Substitutions in a helical minibinder against a DUF4844 protein

This site asks a binder to handle two kinds of chemistry at once. Helices bearing glutamates and an aspartate lie beside a loop that presents valine, leucine and methionine, so a partner must cover nonpolar surface without stranding charges away from water. The target is a DUF4844 domain-containing protein from a Bacteroidota bacterium. Every structure and every judgment about binding here comes from computation, not from experiment.

Target sequence: MKKLLFFFISLFALHSVAVNKENKLQNNSPENIITGKLESFIKEKKFQPDEVLMYPGINSKPLKTKLTELVNESAKDFMQVAASNPSDESYQIKIKAGLERFNTYYSELSSEDLDRIYHYFEQLIEIVGLKNPGNYLKKWRYG

Starting minibinder, 70 residues: PRRRRDRDRRGGSAYDYILRILRRQARRIERALRANPGNPEIAAFLQALLRIFRRLYRIVRRILRRARAA

The predicted pose of the binder on its target:
Amino acid sequence: MKKLLFFFISLFALHSVAVNKENKLQNNSPENIITGKLESFIKEKKFQPDEVLMYPGINSKPLKTKLTELVNESAKDFMQVAASNPSDESYQIKIKAGLERFNTYYSELSSEDLDRIYHYFEQLIEIVGLKNPGNYLKKWRYG
Amino acid sequence: PRRRRDRDRRGGSAYDYILRILRRQARRIERALRANPGNPEIAAFLQALLRIFRRLYRIVRRILRRARAA
Repeated sequence: MKKLLFFFISLFALHSVAVNKENKLQNNSPENIITGKLESFIKEKKFQPDEVLMYPGINSKPLKTKLTELVNESAKDFMQVAASNPSDESYQIKIKAGLERFNTYYSELSSEDLDRIYHYFEQLIEIVGLKNPGNYLKKWRYG
Repeated sequence: PRRRRDRDRRGGSAYDYILRILRRQARRIERALRANPGNPEIAAFLQALLRIFRRLYRIVRRILRRARAA
């Protein structure tokens, strides 16, 4: 128990390093660069085991395929926003809609799966350089 | 529509909560690694910290499995 407390204290210091790096995101990246990164994101296999983030993966191929489609639909939403009239609010609407797509799979999703979906949405936010993603993603996972 | 599904479905023990926090912090560390690609001292520190968090995660998960088997 005391070792866990020391790790939480160390996490506080690390949190400061992570916050200092948010300003290095490419907020004003040309839409061609954003679209290319989103296309690469769509091509990456999703819901695979990931030891770095302690994610076990999904064994059921039909479930993995369907959840991957839902994540990639959100990437396509972000591509549409980037190509039309990007704004914080336009992206926030897509974040909300994208997370709501998982509602019908609630009973099949583990706590690790919810964290993995959260991780994918954090990646989408980073790709487009979204300064203000709003609070919906955090509320969706953490309350 | 609350957070009920996480509490009710994936365990309500203190260990389940600790595991969720460890995964969240691992994601923060991984983001910080990506944000510091050219600084080997920061990368070495963050990688060492991430290894500690993975080890702690395995320990807590093992404790949880033993508690549920009893």

In the starting model, the binder's first helix makes salt bridges from R23 to target E112 and D115, from R27 to D115 and E122, from R31 to E122 and E126, and from R34 to E126. Binder E30 rests against target L53, while R54 and Y57 on the second helix meet target M54. The binder's N-terminal residues lie near target Y106, R141 and Y142. This design is the first lead, and all substitutions refer to binder positions.

The variant R10->V/I18->R is predicted to be severely damaging. In the lead, R10 only grazes target S110 and S111, and I18, also on the first helix, has no lasting contact, yet the variant cannot be placed reliably on the target. The contacts do not explain this, although a charge replacing isoleucine might disturb the binder's own fold. The starting design remains the current lead.

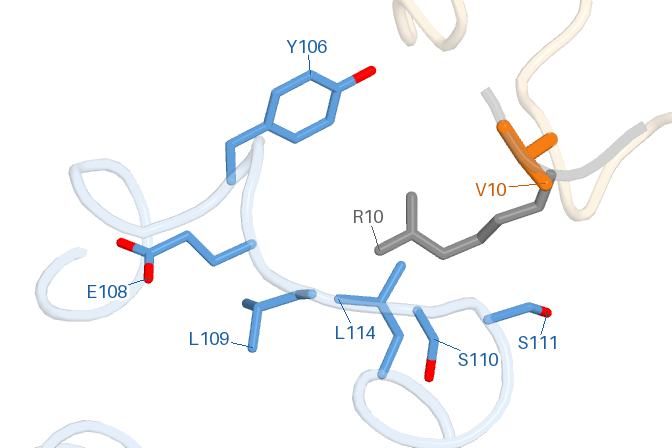
R10->V is overlaid on the earlier pose near target S110 and S111, with the old side chain gray, the new one orange and target residues blue. The close-ups each come from a single predicted structure, whose polar contacts are dashed; the text follows the consensus of the predictions, so the two can differ.

With R3->A/R5->E/R61->Q/L64->N, predicted affinity increases. Loop residue R3 gives up its packing and hydrogen bond with target Y142, and alanine just brushes target Y106. Position 5 trades contact with Y106 for a salt bridge to target R141, a pairing that suits glutamate. Positions 61 and 64 on the second helix stay out of the interface, and a shift in pose brings binder R31 snugly against target E122. The new charge pair may help, but no substitution is isolated. All four pass into the current lead.

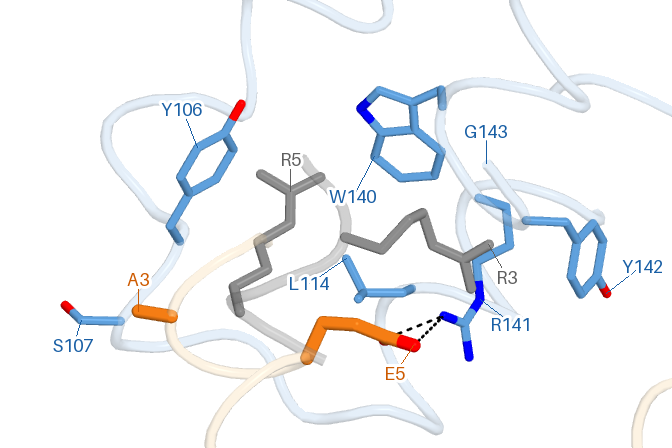
R5->E and R3->A are shown with target Y106, R141 and Y142.

The predicted effect of R2->P/E30->V is positive. Position 2 loses a faint contact with target Y106, and V30 lies against target L53 as the glutamate did. Valine plausibly suits that leucine better and removes a negative charge near an acidic surface, though the proline may also contribute. The pose shifts and binder E5 loses its bridge to target R141, so that pair appears dispensable. This variant becomes the current lead.

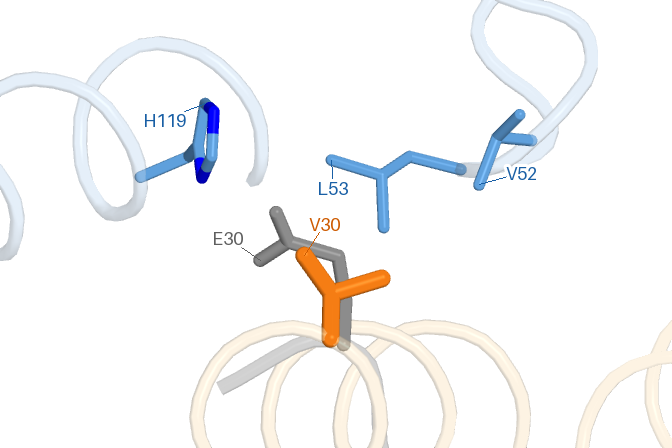
E30->V is shown with target V52, L53 and H119.

Y17->R/R20->S/L33->I leaves predicted affinity essentially unchanged. On the first helix, positions 17 and 33 make no sustained contact before or after. Binder R20 lies against target R141 and Y142, bringing like charges together, whereas serine only skims S111, D115 and R141. Lost packing and relieved repulsion may cancel. The lead is kept.

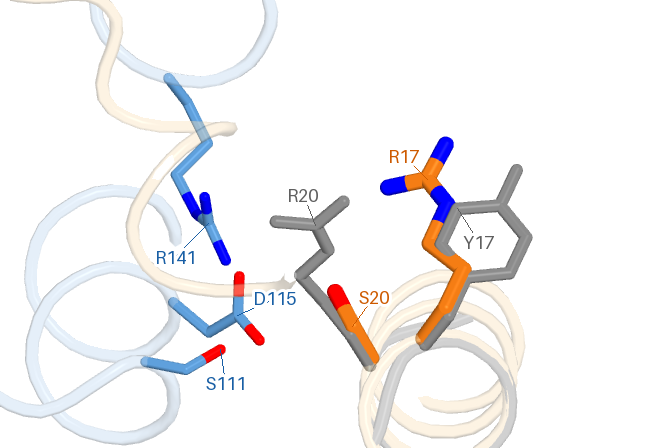
R20->S and Y17->R appear with target S111, D115 and R141, the old binder overlaid on the new pose.

E5->A/A26->L/R34->M/L50->E is computed to be strongly unfavorable. Binder A26 fits against target M54, but the larger leucine makes only glancing contact with V52 and M54. Methionine at 34 loses the salt bridge to target E126, and positions 5 and 50 lose light contacts with target Y106 and V52. In the shifted pose, binder R27 leaves target D115. New contacts from binder R27, V30 and R31 to target Y118, V52 and E126, respectively, evidently do not compensate. Crowding at 26 and lost charge pairing are both plausible causes, and the variant is dropped.

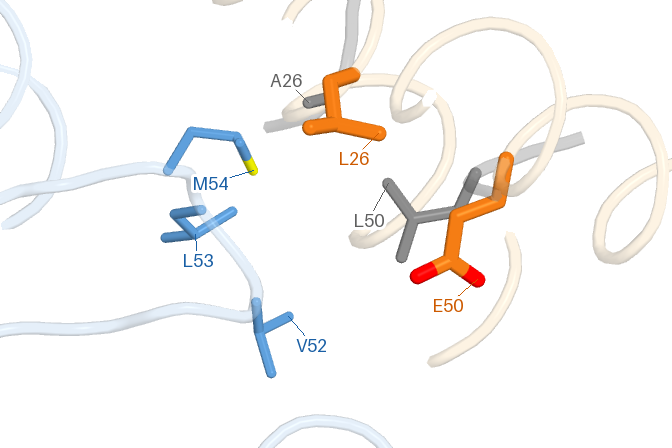
A26->L and L50->E are shown with target V52, L53 and M54.

D6->E/R20->S is predicted to be tolerated, with no clear gain. Neither acid at position 6 engages the target, and S20 again gives up the arginine's packing against target R141 and Y142. As the pose adjusts, the backbone of binder P2 hydrogen bonds to target Y106, while binder R27 slips off target L53. The long side chain at 20 appears unnecessary, but the lead stays as it is.

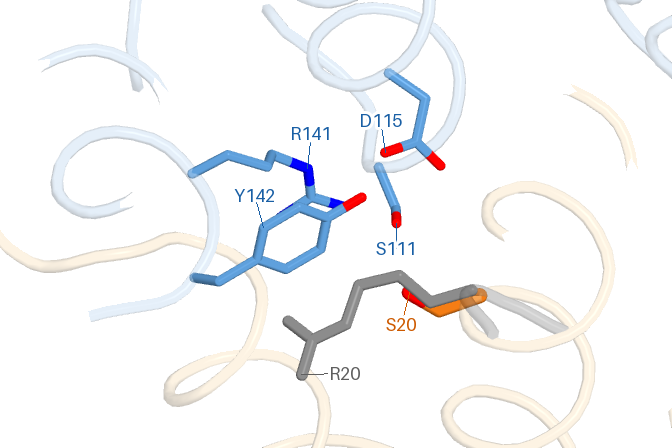
R20->S is shown with target S111, D115, R141 and Y142.

For E5->K/R7->F/R20->V/R27->L, predicted affinity decreases sharply. In the lead, R27 bridges target D115 and E122, hydrogen bonds to Y142 and lies along L53 and H119. Leucine retains the contacts with L53 and H119 but cannot make the polar ones, a likely source of the loss. Binder V20 only grazes target S111, F7 makes no lasting contact, and A26 comes away from target M54. Binder K5 gains hydrogen bonds to the backbone of target Y106 and L109, which do not rescue the variant. Nothing is carried forward.

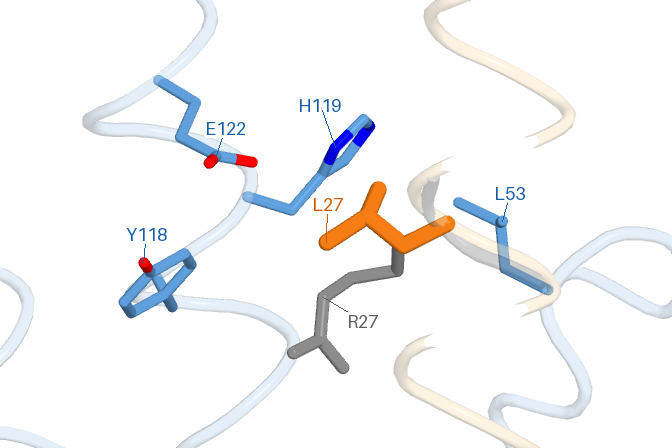
R27->L appears with target L53, H119 and E122, the old binder overlaid on the new pose.

The predicted effect of R27->K/Y57->F is strongly negative. Both changes are conservative, yet no dependable bound arrangement emerges. Lysine keeps the charge but lacks the broad guanidinium group with which R27 can span target D115, E122 and Y142. Phenylalanine removes the hydroxyl from a ring that rests on target M54. The richer contacts of R27 make it the likelier cause, although position 57 cannot be excluded. The lead is unchanged.

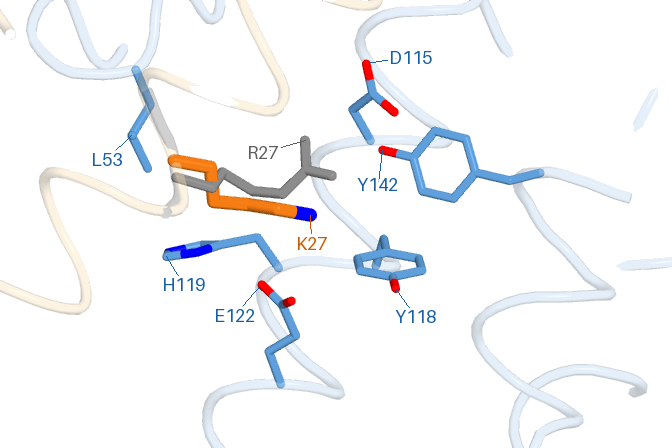
R27->K is overlaid on the earlier pose among target D115, E122 and Y142.

P2->K/R20->W/R27->N/V30->L is predicted to be highly damaging, and the binder's position becomes uncertain. Asparagine is neutral and probably too short to replace R27 between the target's acids. Tryptophan adds bulk where R20 meets target R141 and Y142, as leucine does where V30 meets target L53, while P2 has no stable contact to lose. The result fits a need for R27 without proving it, and the variant is set aside.

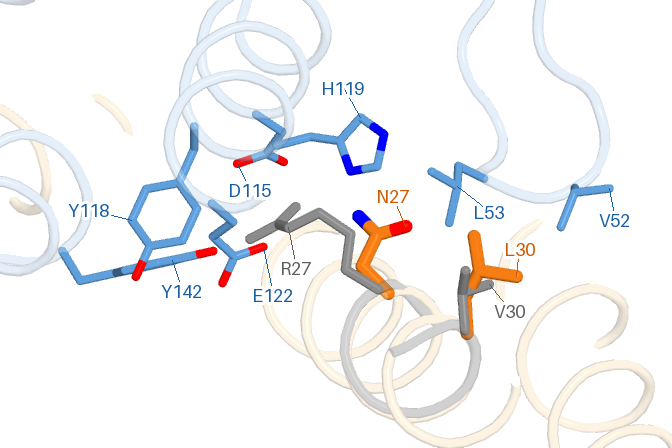
R27->N and V30->L are overlaid on the earlier pose near target L53, D115, H119 and E122.

With R23->F/R54->L, predicted affinity decreases greatly, and the model settles on no trustworthy complex. In the lead, R23 hydrogen bonds to target S111 and pairs with E112 and D115. Binder R54 pairs with target E51 and lies against V52 and M54. Hydrophobic replacements can supply none of these polar interactions and may leave carboxylates covered without partners. The lead keeps both arginines.

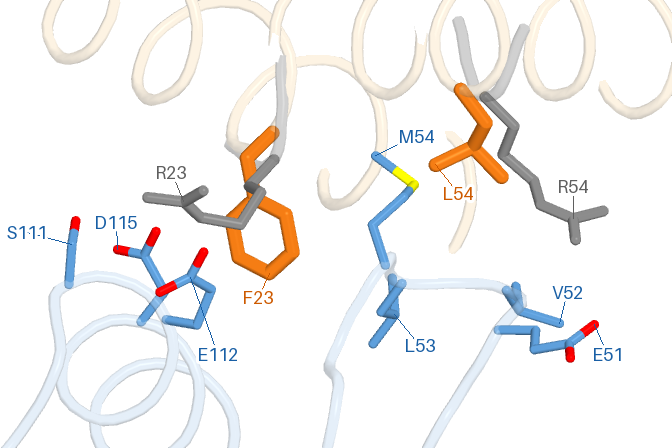
R23->F and R54->L are overlaid on the earlier pose with target E51, M54, E112 and D115.

P2->V/R20->W/L22->A/R27->K is computed to be very unfavorable, again without a reliable pose. Binder P2 has no persistent contact and L22 only brushes target M54, so suspicion falls on the bulk at 20 and the altered charged group at 27. Lysine at 27 accompanies a large loss in two different combinations, suggesting that positive charge alone is insufficient between target D115 and E122. The lead stands.

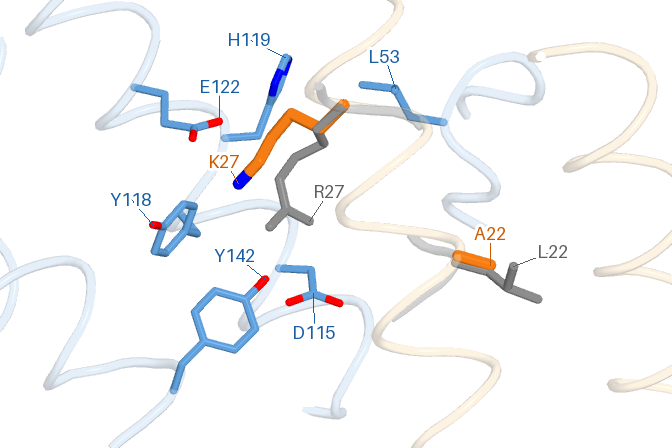
R27->K and L22->A are overlaid on the earlier pose with target L53, D115, E122 and Y142.

A3->N/R20->K/A26->K has a large negative predicted effect. The binder adopts a different pose, with N3 against target Y106 and K20 against target Y142. Where A26 sits against target M54, lysine instead reaches target S111 and D115, close to the positive R141. A long charged side chain may not fit the alanine's space, in line with the earlier leucine variant. Despite its new salt bridge, the variant is discarded.

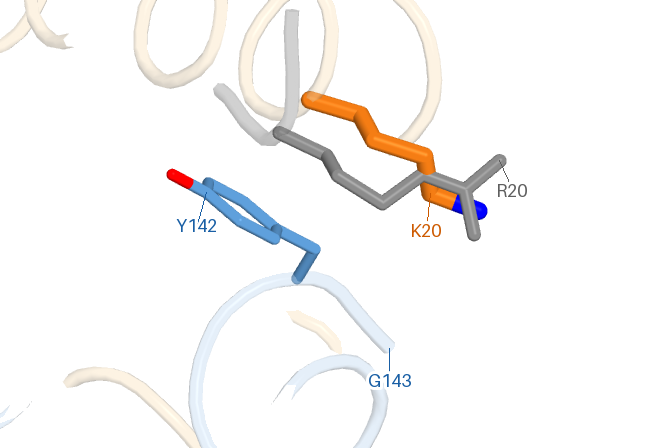
R20->K appears with target Y142 and G143, the old binder overlaid on the new pose.

R7->V/R23->T/Y57->H is predicted to be severely damaging, leaving no well-defined complex. Binder R7 has only a slight contact with target S110 to lose. Threonine, however, lacks the reach and charge that R23 brings to target E112 and D115, and histidine offers target M54 a smaller, more polar ring. Either change could account for the loss, and none of the three is retained.

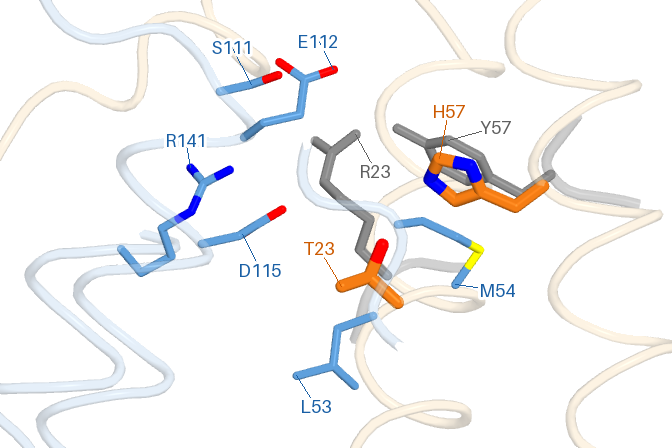
R23->T and Y57->H are shown with target M54, S111, E112 and D115.

The predicted effect of D6->E/A35->N is about neutral. Neither original residue holds a contact in the lead. After a shift in pose, E6 grazes target Y106 and N35 grazes target E126. These polar side chains probably remain mostly in water at the edges of the interface. The lead does not change.

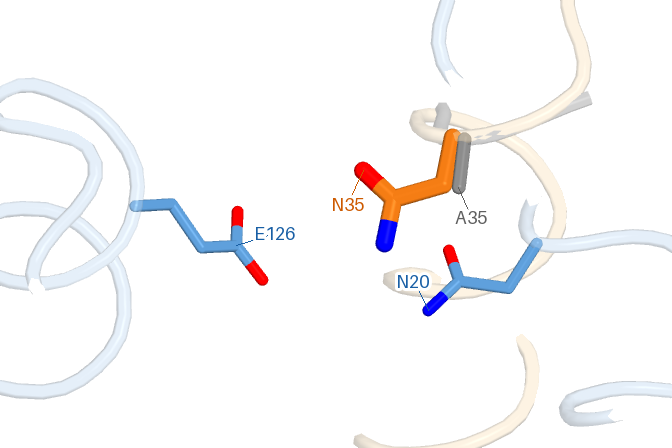
A35->N appears with target N20 and E126, the old binder overlaid on the new pose.

E5->Y/R7->Y leaves predicted affinity about level. Binder E5 only skims target Y106, whereas Y5 lies against target K139, W140 and R141 and hydrogen bonds to their backbone. Position 7 loses its light touch on target S110. The contacts alone would suggest a gain, so this end of the helix may contribute little. Neither tyrosine is adopted.

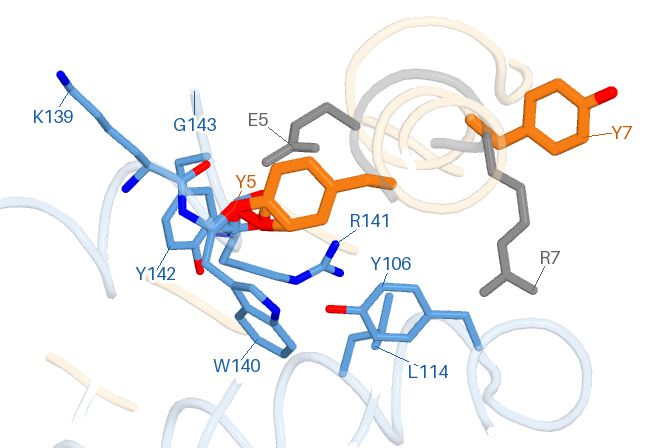
E5->Y and R7->Y are shown with target Y106, K139, W140 and R141.

R4->E/R20->S/R54->Q is predicted to be advantageous. Position 4 releases target Y106, and S20 removes the positive charge beside target R141. Glutamine at 54 gives up the salt bridge to target E51 but hydrogen bonds to the backbone of V52 and stays against M54. The pose shifts, and binder R31 regains the bridge to target E126 seen in the starting model. Since serine at 20 brings no gain in earlier combinations, position 4, position 54 or the combination is the likelier source. All three substitutions enter the current lead.

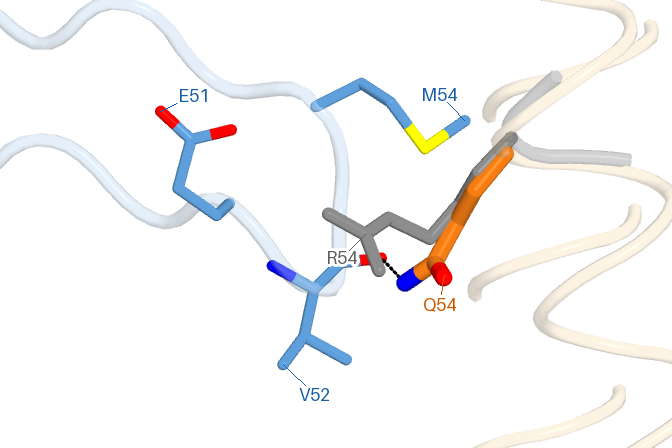
R54->Q is shown with target E51, V52 and M54.

D6->E/R58->A is predicted to be tolerated, with little change either way. The pose shifts, but neither position 6 on the first helix nor position 58 on the second holds a target contact before or after, which fits the flat result. The lead is retained.

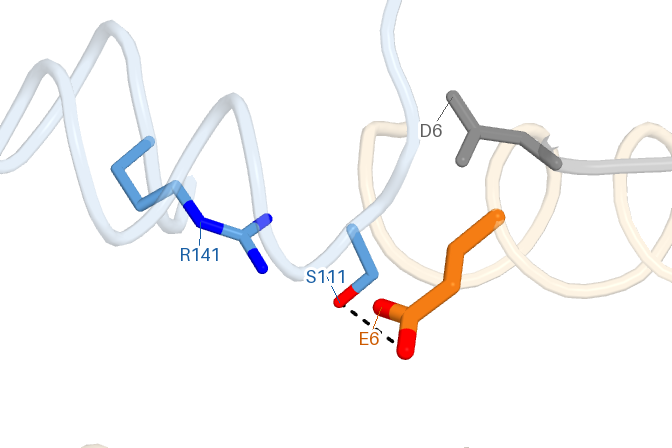
D6->E appears with target S111 and R141, the old binder overlaid on the new pose.

The best design overall carries R2->P/R3->A/R4->E/R5->E/R20->S/E30->V/R54->Q/R61->Q/L64->N. It is computed to be far more favorable than the start, and its interface is modelled with confidence.

Final sequence: PPAEEDRDRRGGSAYDYILSILRRQARRIVRALRANPGNPEIAAFLQALLRIFQRLYRIVQRINRRARAA

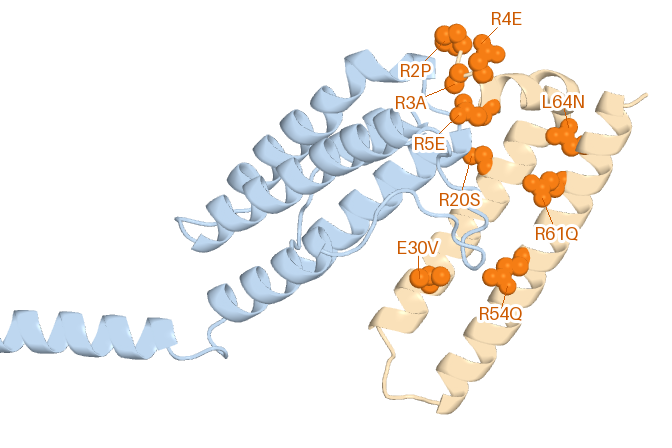
The whole final complex shows the target in pale blue and the binder in pale orange, with side chains that differ from the start as orange spheres.

The predictions favor a row of arginines along one helix, facing the target's acids. Binder R23 serves target S111, E112 and D115, binder R27 spans D115, E122 and Y142, and binder R31 and R34 together cover E122 and E126. Every variant that replaces R23, R27 or R34 fares far worse, even with lysine at 27, although each also carries other substitutions.

Against the target's nonpolar loop, the predictions favor compact side chains on the first helix, with binder A26 at target M54 and binder V30 at target L53. From the second helix, Y57 adds an aromatic surface against target M54, and position 54 accepts a hydrogen bond donor, glutamine in the best design. Serine suffices at binder position 20 beside target R141, and extra contacts near the binder's N terminus bring no dependable predicted gain. The changes to avoid are shortening or neutralizing the central arginines and adding bulk at 26, with caution also warranted in replacing Y57 or putting charges at hydrophobic binder positions such as I18 and L50.